Side-chain replacements in a minibinder against a ribosomal-protein-alanine N-acetyltransferase

The target is ribosomal-protein-alanine N-acetyltransferase from Chlamydiota.

Target sequence, possibly a single domain: MNRQKTPLSHLNFRLTDRSDAPYLTKWLSDPEVLHWFPMLTQPEVADAIRIWIGYSHFGSGITVEHNNVPCAMATLYIQAYEKLKHTCLFSIIVQKDKRGCGIGHLLMEDLMKLAQEKFNISILHLEVYEGNPARKMYAKLGFVEFGRQERFIKEKNTYLAKVFMQKRLI

Starting binder sequence: MKLSPKVLRFLRLQLYFKERMGLSFEFVLKEAEKREEAFKNGTFNMDKDFLEFMDEVPEELKERRK

Predicted complex (target, then binder):
Amino acid sequence: MNRQKTPLSHLNFRLTDRSDAPYLTKWLSDPEVLHWFPMLTQPEVADAIRIWIGYSHFGSGITVEHNNVPCAMATLYIQAYEKLKHTCLFSIIVQKDKRGCGIGHLLMEDLMKLAQEKFNISILHLEVYEGNPARKMYAKLGFVEFGRQERFIKEKNTYLAKVFMQKRLI
Amino acid sequence: MKLSPKVLRFLRLQLYFKERMGLSFEFVLKEAEKREEAFKNGTFNMDKDFLEFMDEVPEELKERRK
């Protein structure tokens, strides 16, 4: 069975810029996508997008385009604290229709390169909810679980654990 | 200084970047006052004003590499 639903020749990787905000807004408007993020209300989503896109000011985000249309984004939430700046949290999102094609893996490789080369980051870490298929991708990339918080997300009568993973970069 | 509810929400975004990037309190306060003026004048827009605020944040953080 073919695991790719869309032939993905013509991928372009570039730094995120402010024009990417509408795409991120569109992707997070899908409840199936938003399920994997802590935001629920429109103000919560809007503020998260502003912070994500605000990081483009520092050149710490990457946007993937397929045929010149954004289809995935990631950002490093960098910080200036001297004792902490060697570590970094990040977020990644792949447009639903483009999942299962290896875009997330390629984007993570680019993000790790950006983290090391531009920002001198030696540890990337993430938070991911149980059941999120991205956990398999992170494991293949060498991320290792170091913590778990049961019942972290409450959405109506459903709970999800939060899983913490990290990777030392070389 | 008394800030309108929308400008208080704006200030939370400023404070996020203040903490992350070490911006001065005086800078953040001055920028919040500008947005209160814009709100009172009917020209405040959360997204436009936030991007203008980010334009005033130093870019040198992109060059913190060794």

Every structure and outcome here comes from computational prediction, and none has been confirmed by experiment.

1. What does changing the binder's leucine 51 to phenylalanine mean for binding? Prediction: Improvement. On the binder's third helix, Leu51 rests against target Arg18. Phe51 keeps that contact, adds a backbone hydrogen bond to Arg18 and reaches target Ile53, while binder Phe50 takes over from Met54 against target Gly54. The larger ring probably covers this patch more fully. The variant becomes the current lead.

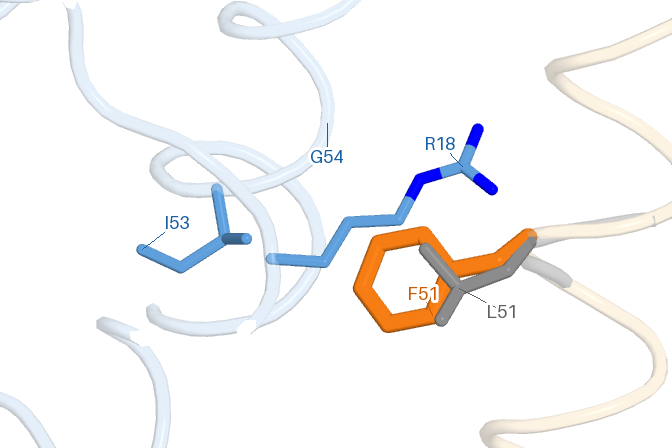
Leucine 51 to phenylalanine, with the old side chain in gray, the new in orange, and target Arg18, Ile53 and Gly54 in blue. Throughout, dashed lines are the polar contacts of just the one model drawn; only those that persist from model to model count as bonds in the text.

2. Following glutamine 14 to methionine, methionine 21 to phenylalanine, phenylalanine 39 to tyrosine and phenylalanine 51 to tyrosine, how does the binder compare with the current lead? Prediction: It binds far worse. Phe21 adds target Tyr55 and Ala80 to methionine's contacts with Phe58 and Ile78, but binder Phe17 loses target Gly54 and Phe58, suggesting crowding along the first helix. Tyr51 gives up the backbone hydrogen bond to target Arg18. Positions 14 and 39 make no lasting contact.

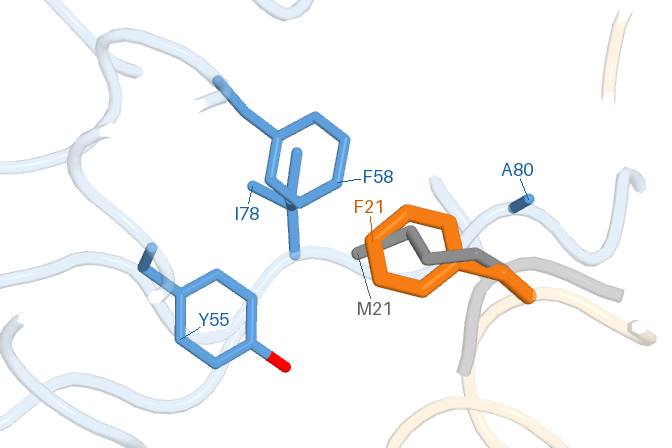
Methionine 21 to phenylalanine, with target Tyr55, Phe58, Ile78 and Ala80.

3. Would a variant with arginine 20 to leucine, phenylalanine 50 to glutamate and arginine 64 to phenylalanine bind less well than the current lead? Prediction: Yes, much less well. No reliable bound arrangement emerges. In the lead, Arg20 hydrogen-bonds to the backbone of target Tyr77, Phe50 lies against target Arg50 and Gly54, and Arg64 touches target Ala80. Leucine cannot make that side-chain bond and glutamate offers less nonpolar surface, so either could contribute.

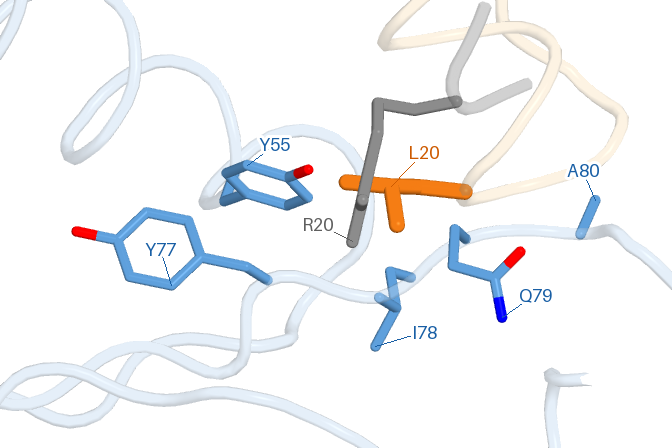
Arginine 20 to leucine, overlaid on the earlier pose, with target Tyr55 and Tyr77 through Ala80.

4. By your best estimate, do arginine 20 to leucine, phenylalanine 51 to aspartate and glutamate 56 to aspartate strengthen, weaken or preserve binding? Prediction: They weaken it greatly. The binder shifts, and Leu20 trades arginine's hydrogen bonds to the target loop for packing against target Tyr55, Phe58, Ile78 and Ala80. Asp51 still touches target Arg18, but forms no salt bridge and loses target Ile53. Position 56 has no steady contact either way.

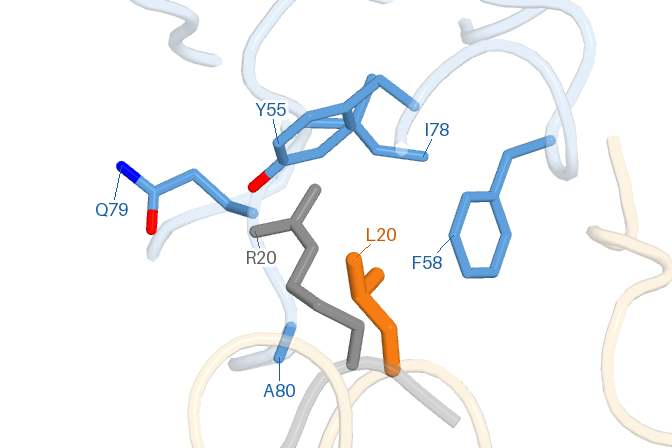
Arginine 20 to leucine, with the old binder overlaid on the new pose beside target Tyr55, Phe58, Ile78 and Ala80.

5. What happens to binding when the binder carries aspartate 55 to glutamate? Prediction: It probably stays level. Both acids form a salt bridge from the third helix to target Arg18, so the extra length appears to be tolerated. The current lead is kept.

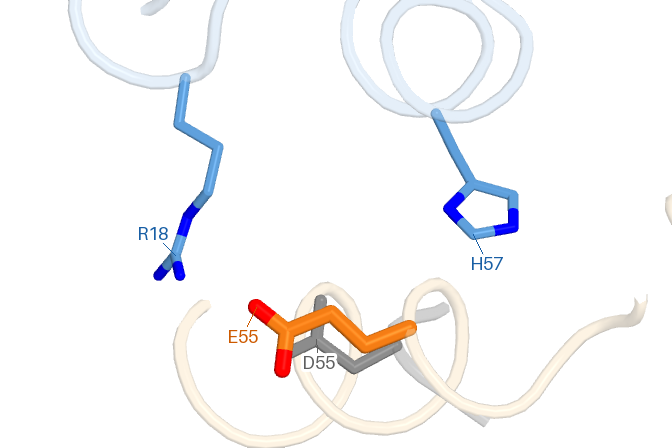
Aspartate 55 to glutamate, with target Arg18 and His57.

6. Is combining leucine 13 to valine, tyrosine 16 to methionine, phenylalanine 17 to tyrosine and glutamate 59 to lysine an upgrade for binding? Prediction: No, it is a large downgrade. The variant cannot be placed with confidence. The lead's Leu13, Tyr16 and Phe17 all meet target Ile51, Tyr16 hydrogen-bonds to target Tyr55, and Glu59 touches target His57. Reshaping three neighbors on the first helix may spoil their shared fit.

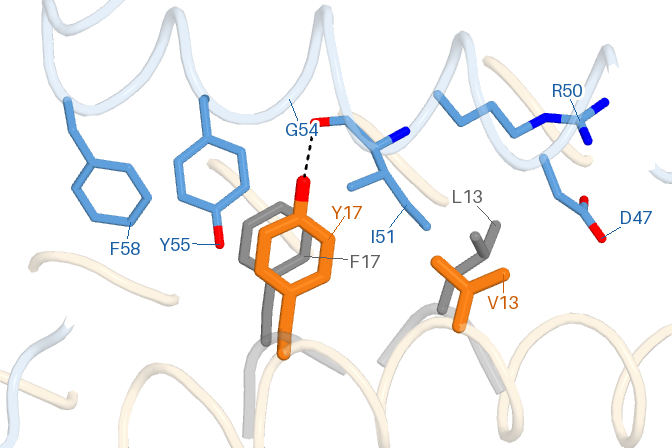
Phenylalanine 17 to tyrosine and leucine 13 to valine, with target Asp47, Arg50, Ile51, Gly54, Tyr55 and Phe58.

7. Briefly, what is the binding consequence of arginine 20 to methionine, methionine 46 to glutamine and leucine 61 to histidine? Prediction: Steep decline. The binder moves, and Met20 lies against target Phe58, Ile78 and Ala80 without arginine's hydrogen bonds. Gln46 still touches target Arg50, but His61 loses leucine's contact with target Ile78. As in round 4, nonpolar packing at position 20 seems a poor substitute for bonding to the loop.

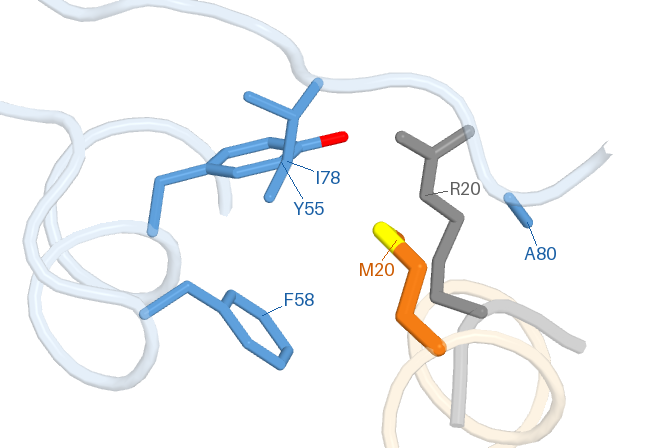
Arginine 20 to methionine, with the old binder overlaid on the new pose beside target Phe58, Ile78 and Ala80.

8. After leucine 13 to phenylalanine, arginine 20 to phenylalanine and phenylalanine 51 to aspartate, how does the binder compare with the current lead? Prediction: It binds much worse. Its position is uncertain, so the lead's contacts are the only guide. Phe13 may crowd the site beside target Asp47, Arg50 and Ile51, Phe20 has no side-chain hydrogen-bond donor, and Asp51 lacks the ring that reaches target Ile53.

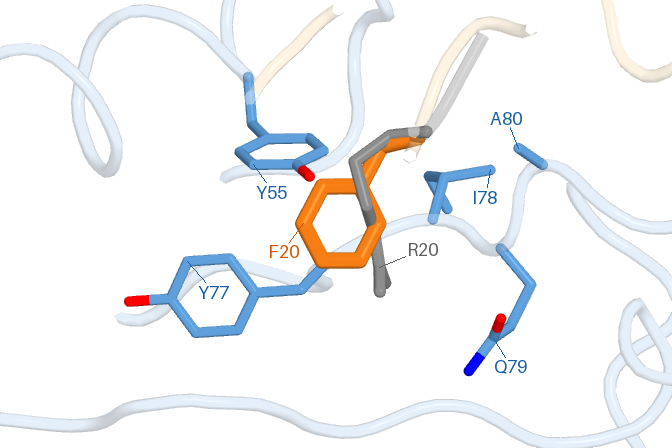
Arginine 20 to phenylalanine, with target Tyr55 and Tyr77 through Ala80.

9. Would tyrosine 16 to arginine, phenylalanine 51 to histidine and glutamate 59 to lysine make the design bind less well? Prediction: Yes, less well. Arg16 keeps target Ile51 but loses the packing and hydrogen bond with target Tyr55. His51 stays on target Arg18 and exchanges target Ile53 for a hydrogen bond to His57, which binder Lys59 does not steadily touch. The new polar contacts apparently fail to repay the lost aromatic packing.

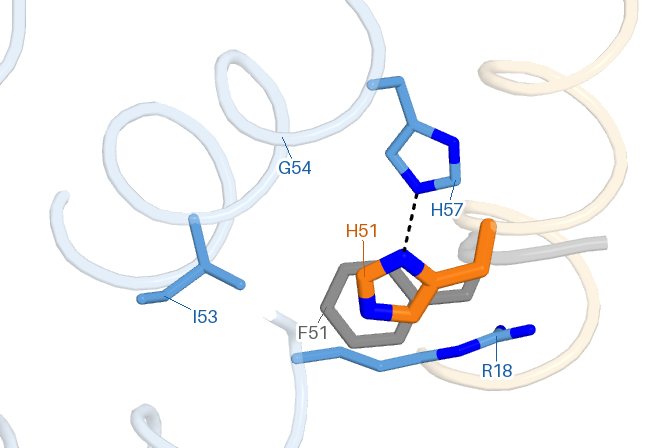
Phenylalanine 51 to histidine, with target Arg18, Ile53, Gly54 and His57.

10. Would you expect leucine 13 to phenylalanine, arginine 20 to asparagine, phenylalanine 39 to glutamate and methionine 54 to valine to strengthen, weaken or preserve binding? Prediction: They weaken it sharply. The modelled complex is too uncertain to read. Asn20 is polar but may be too short to reach the backbone of target Tyr77, and Val54 may lack methionine's reach to target His57 and Phe58. Position 39 lies outside the lead's interface.

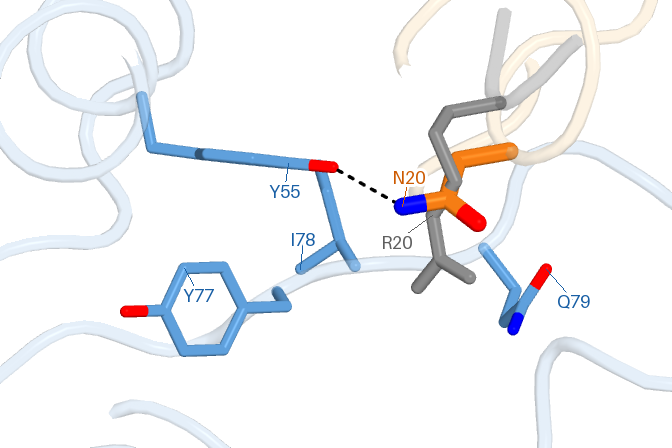
Arginine 20 to asparagine, with target Tyr55, Tyr77, Ile78 and Gln79.

11. What happens to binding with lysine 6 to leucine, leucine 13 to phenylalanine, phenylalanine 17 to asparagine and methionine 21 to tyrosine? Prediction: It probably deteriorates severely. No dependable placement is found. In the lead, Lys6 makes no steady contact, but Leu13, Phe17 and Met21 form a nonpolar stripe across target Ile51, Phe58 and Ile78. A small polar residue between two bulky rings plausibly disrupts that stripe.

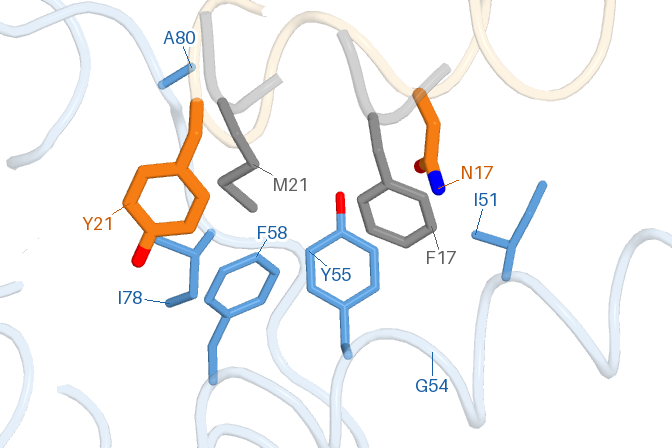
Methionine 21 to tyrosine and phenylalanine 17 to asparagine, with target Ile51, Tyr55, Phe58 and Ile78.

12. Is combining proline 5 to lysine, leucine 8 to lysine, proline 58 to valine and arginine 64 to glutamine an upgrade for binding? Prediction: Yes, it is an upgrade. Pro58 only grazes target His57 and Phe58, whereas Val58 settles against both. Binder Arg20 gains a hydrogen bond to target Tyr55, and binder Met54 regains target Gly54. Gln64 lets go of target Ala80, backbone hydrogen bonds to target Arg18 and His57 disappear, and positions 5 and 8 stay off the interface. Better packing may outweigh the losses, though no single replacement can be credited. All four pass into the new lead.

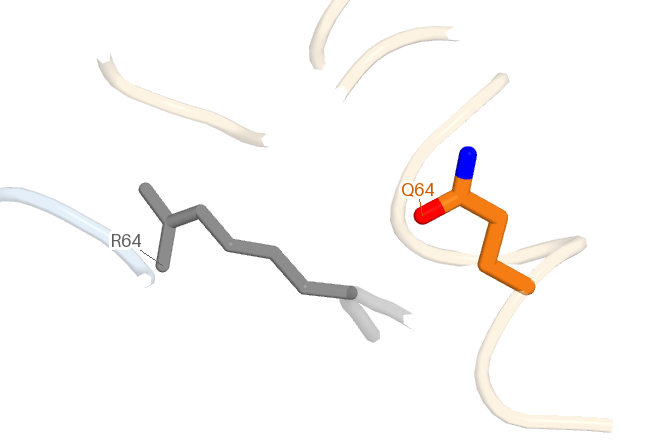
Arginine 64 to glutamine, with the old binder overlaid on the new pose and no target residue near enough to draw.

13. In short, what do phenylalanine 17 to asparagine, phenylalanine 51 to aspartate, methionine 54 to valine and valine 58 to alanine mean for binding? Prediction: Major decline. The variant has no convincing position on the target. In the lead, each of these four residues touches target His57, Phe58 or both, so shrinking them together probably uncovers much of that helix face.

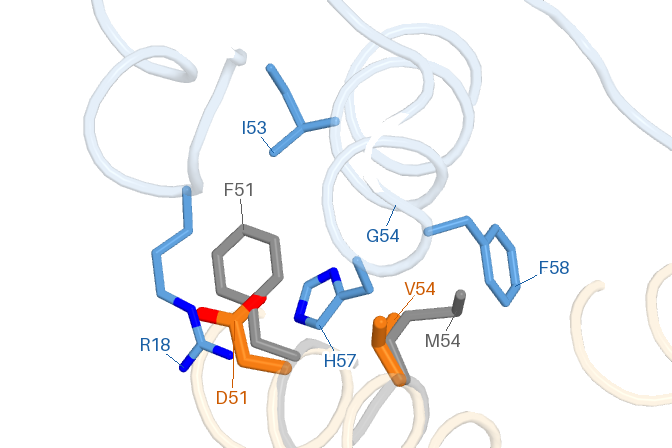
Methionine 54 to valine and phenylalanine 51 to aspartate, overlaid on the earlier pose, with target Arg18, Ile53, His57 and Phe58.

14. Following phenylalanine 17 to glycine, how does the binder compare with the current lead? Prediction: It binds far worse. This replacement alone leaves the bound arrangement in doubt. Phe17 spans target Ile51, Gly54, Tyr55 and Phe58, probably filling the hollow left by Gly54's lack of a side chain. Glycine in the binder removes that ring and may also loosen the first helix.

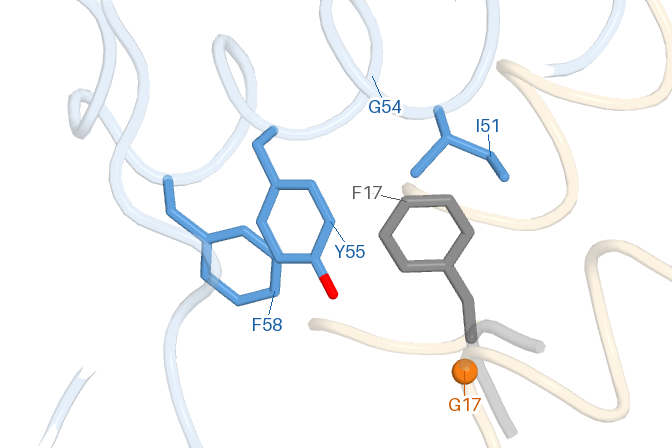
Phenylalanine 17 to glycine, with target Ile51, Gly54, Tyr55 and Phe58.

15. Would a variant with phenylalanine 10 to leucine, glutamate 33 to lysine and arginine 65 to lysine bind less well than the current lead? Prediction: No, it would bind better. None of these positions, one on each helix, steadily touches the target before or after. Binder Phe51 recovers its backbone hydrogen bond to target Arg18, but the contacts do not otherwise explain the gain. All three replacements are carried forward.

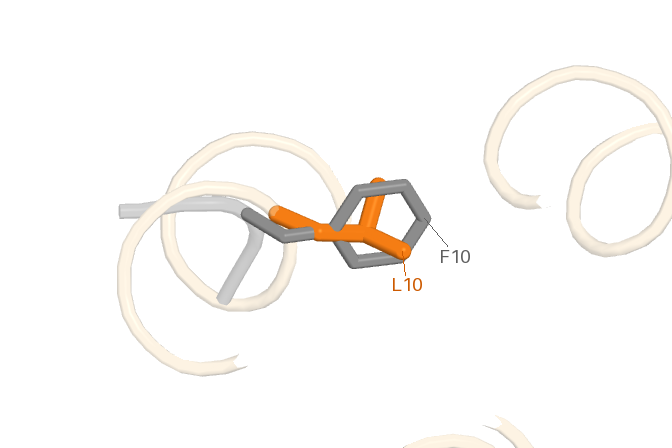
Phenylalanine 10 to leucine, with no target residue near enough to draw.

16. By your estimate, do arginine 9 to tyrosine, methionine 21 to tryptophan and aspartate 47 to glutamine in the binder strengthen, weaken or preserve binding? Prediction: They weaken it greatly. Tyr9 exchanges a salt bridge with target Asp47 for a hydrogen bond and packing, although binder Arg12 picks up the bridge. Binder Gln47 loses the salt bridge to target Arg50. Trp21 adds contact with target Ala80 and a hydrogen bond to the backbone of target Ile78, yet binder Phe17 loses target Gly54 and Phe58. This echoes round 2 and suggests that a ring at position 21 displaces Phe17.

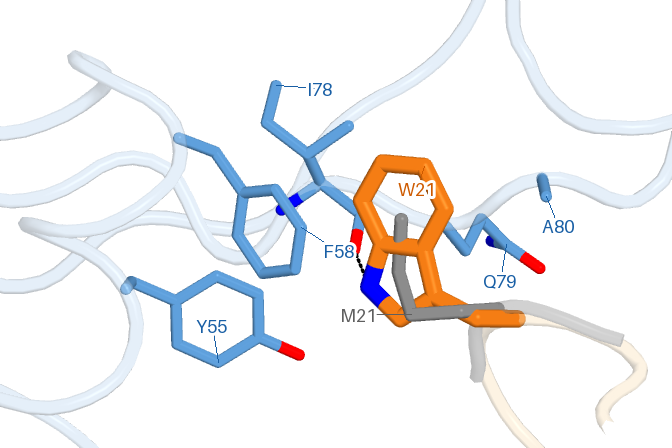
Methionine 21 to tryptophan, with target Tyr55, Phe58, Ile78, Gln79 and Ala80.

17. What happens to binding with leucine 13 to lysine, methionine 21 to tyrosine, methionine 46 to glutamate and phenylalanine 51 to tyrosine? Prediction: It probably deteriorates sharply. No trustworthy complex is obtained. Judging from the lead, Lys13 would bring positive charge beside target Arg50, and Tyr21 might crowd binder Phe17. Glu46 could in principle pair with target Arg50, while Tyr51 would add a hydroxyl near target Arg18 and Ile53, but the separate effects are unknown.

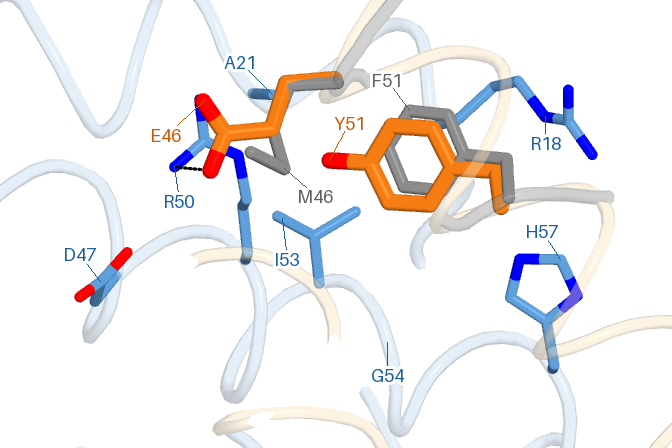
Phenylalanine 51 to tyrosine and methionine 46 to glutamate, with target Arg18, Asp47, Arg50, Ile53 and His57.

The best design is the lead from round 15, which combines the replacements of rounds 1, 12 and 15 and is predicted to bind far better than the starting binder.

Final binder sequence: MKLSKKVKRLLRLQLYFKERMGLSFEFVLKEAKKREEAFKNGTFNMDKDFFEFMDEVVEELKEQKK

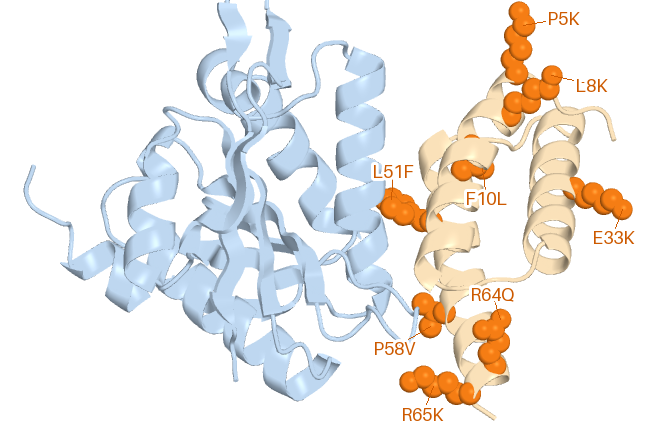
The final complex, with the target in pale blue, the binder in pale orange and side chains that differ from the start as orange spheres.

The predictions favor a largely nonpolar binder face over the target helix from Ile51 to Phe58. On the binder's first helix, that means phenylalanine at 17, flanked by leucine at 13, a hydrogen-bonding tyrosine at 16 and a flexible methionine at 21. On the third, it means phenylalanine at 50 and 51, methionine at 54 and valine at 58. The clearest evidence is for Phe17 and Phe51, whose positions are each tested alone, while the other preferences are inferred from combined replacements.

Around this face, the favored designs keep a long hydrogen-bond donor, Arg20, for target Tyr55 and the loop from Tyr77 to Ala80. They also pair binder Arg9 with target Asp47, binder Asp47 with target Arg50, and either acid at binder position 55 with target Arg18. The predictions argue against removing the ring at 17, adding rings at 13 or 21, replacing Arg20, or making position 51 more polar, even where a replacement gains contacts of its own.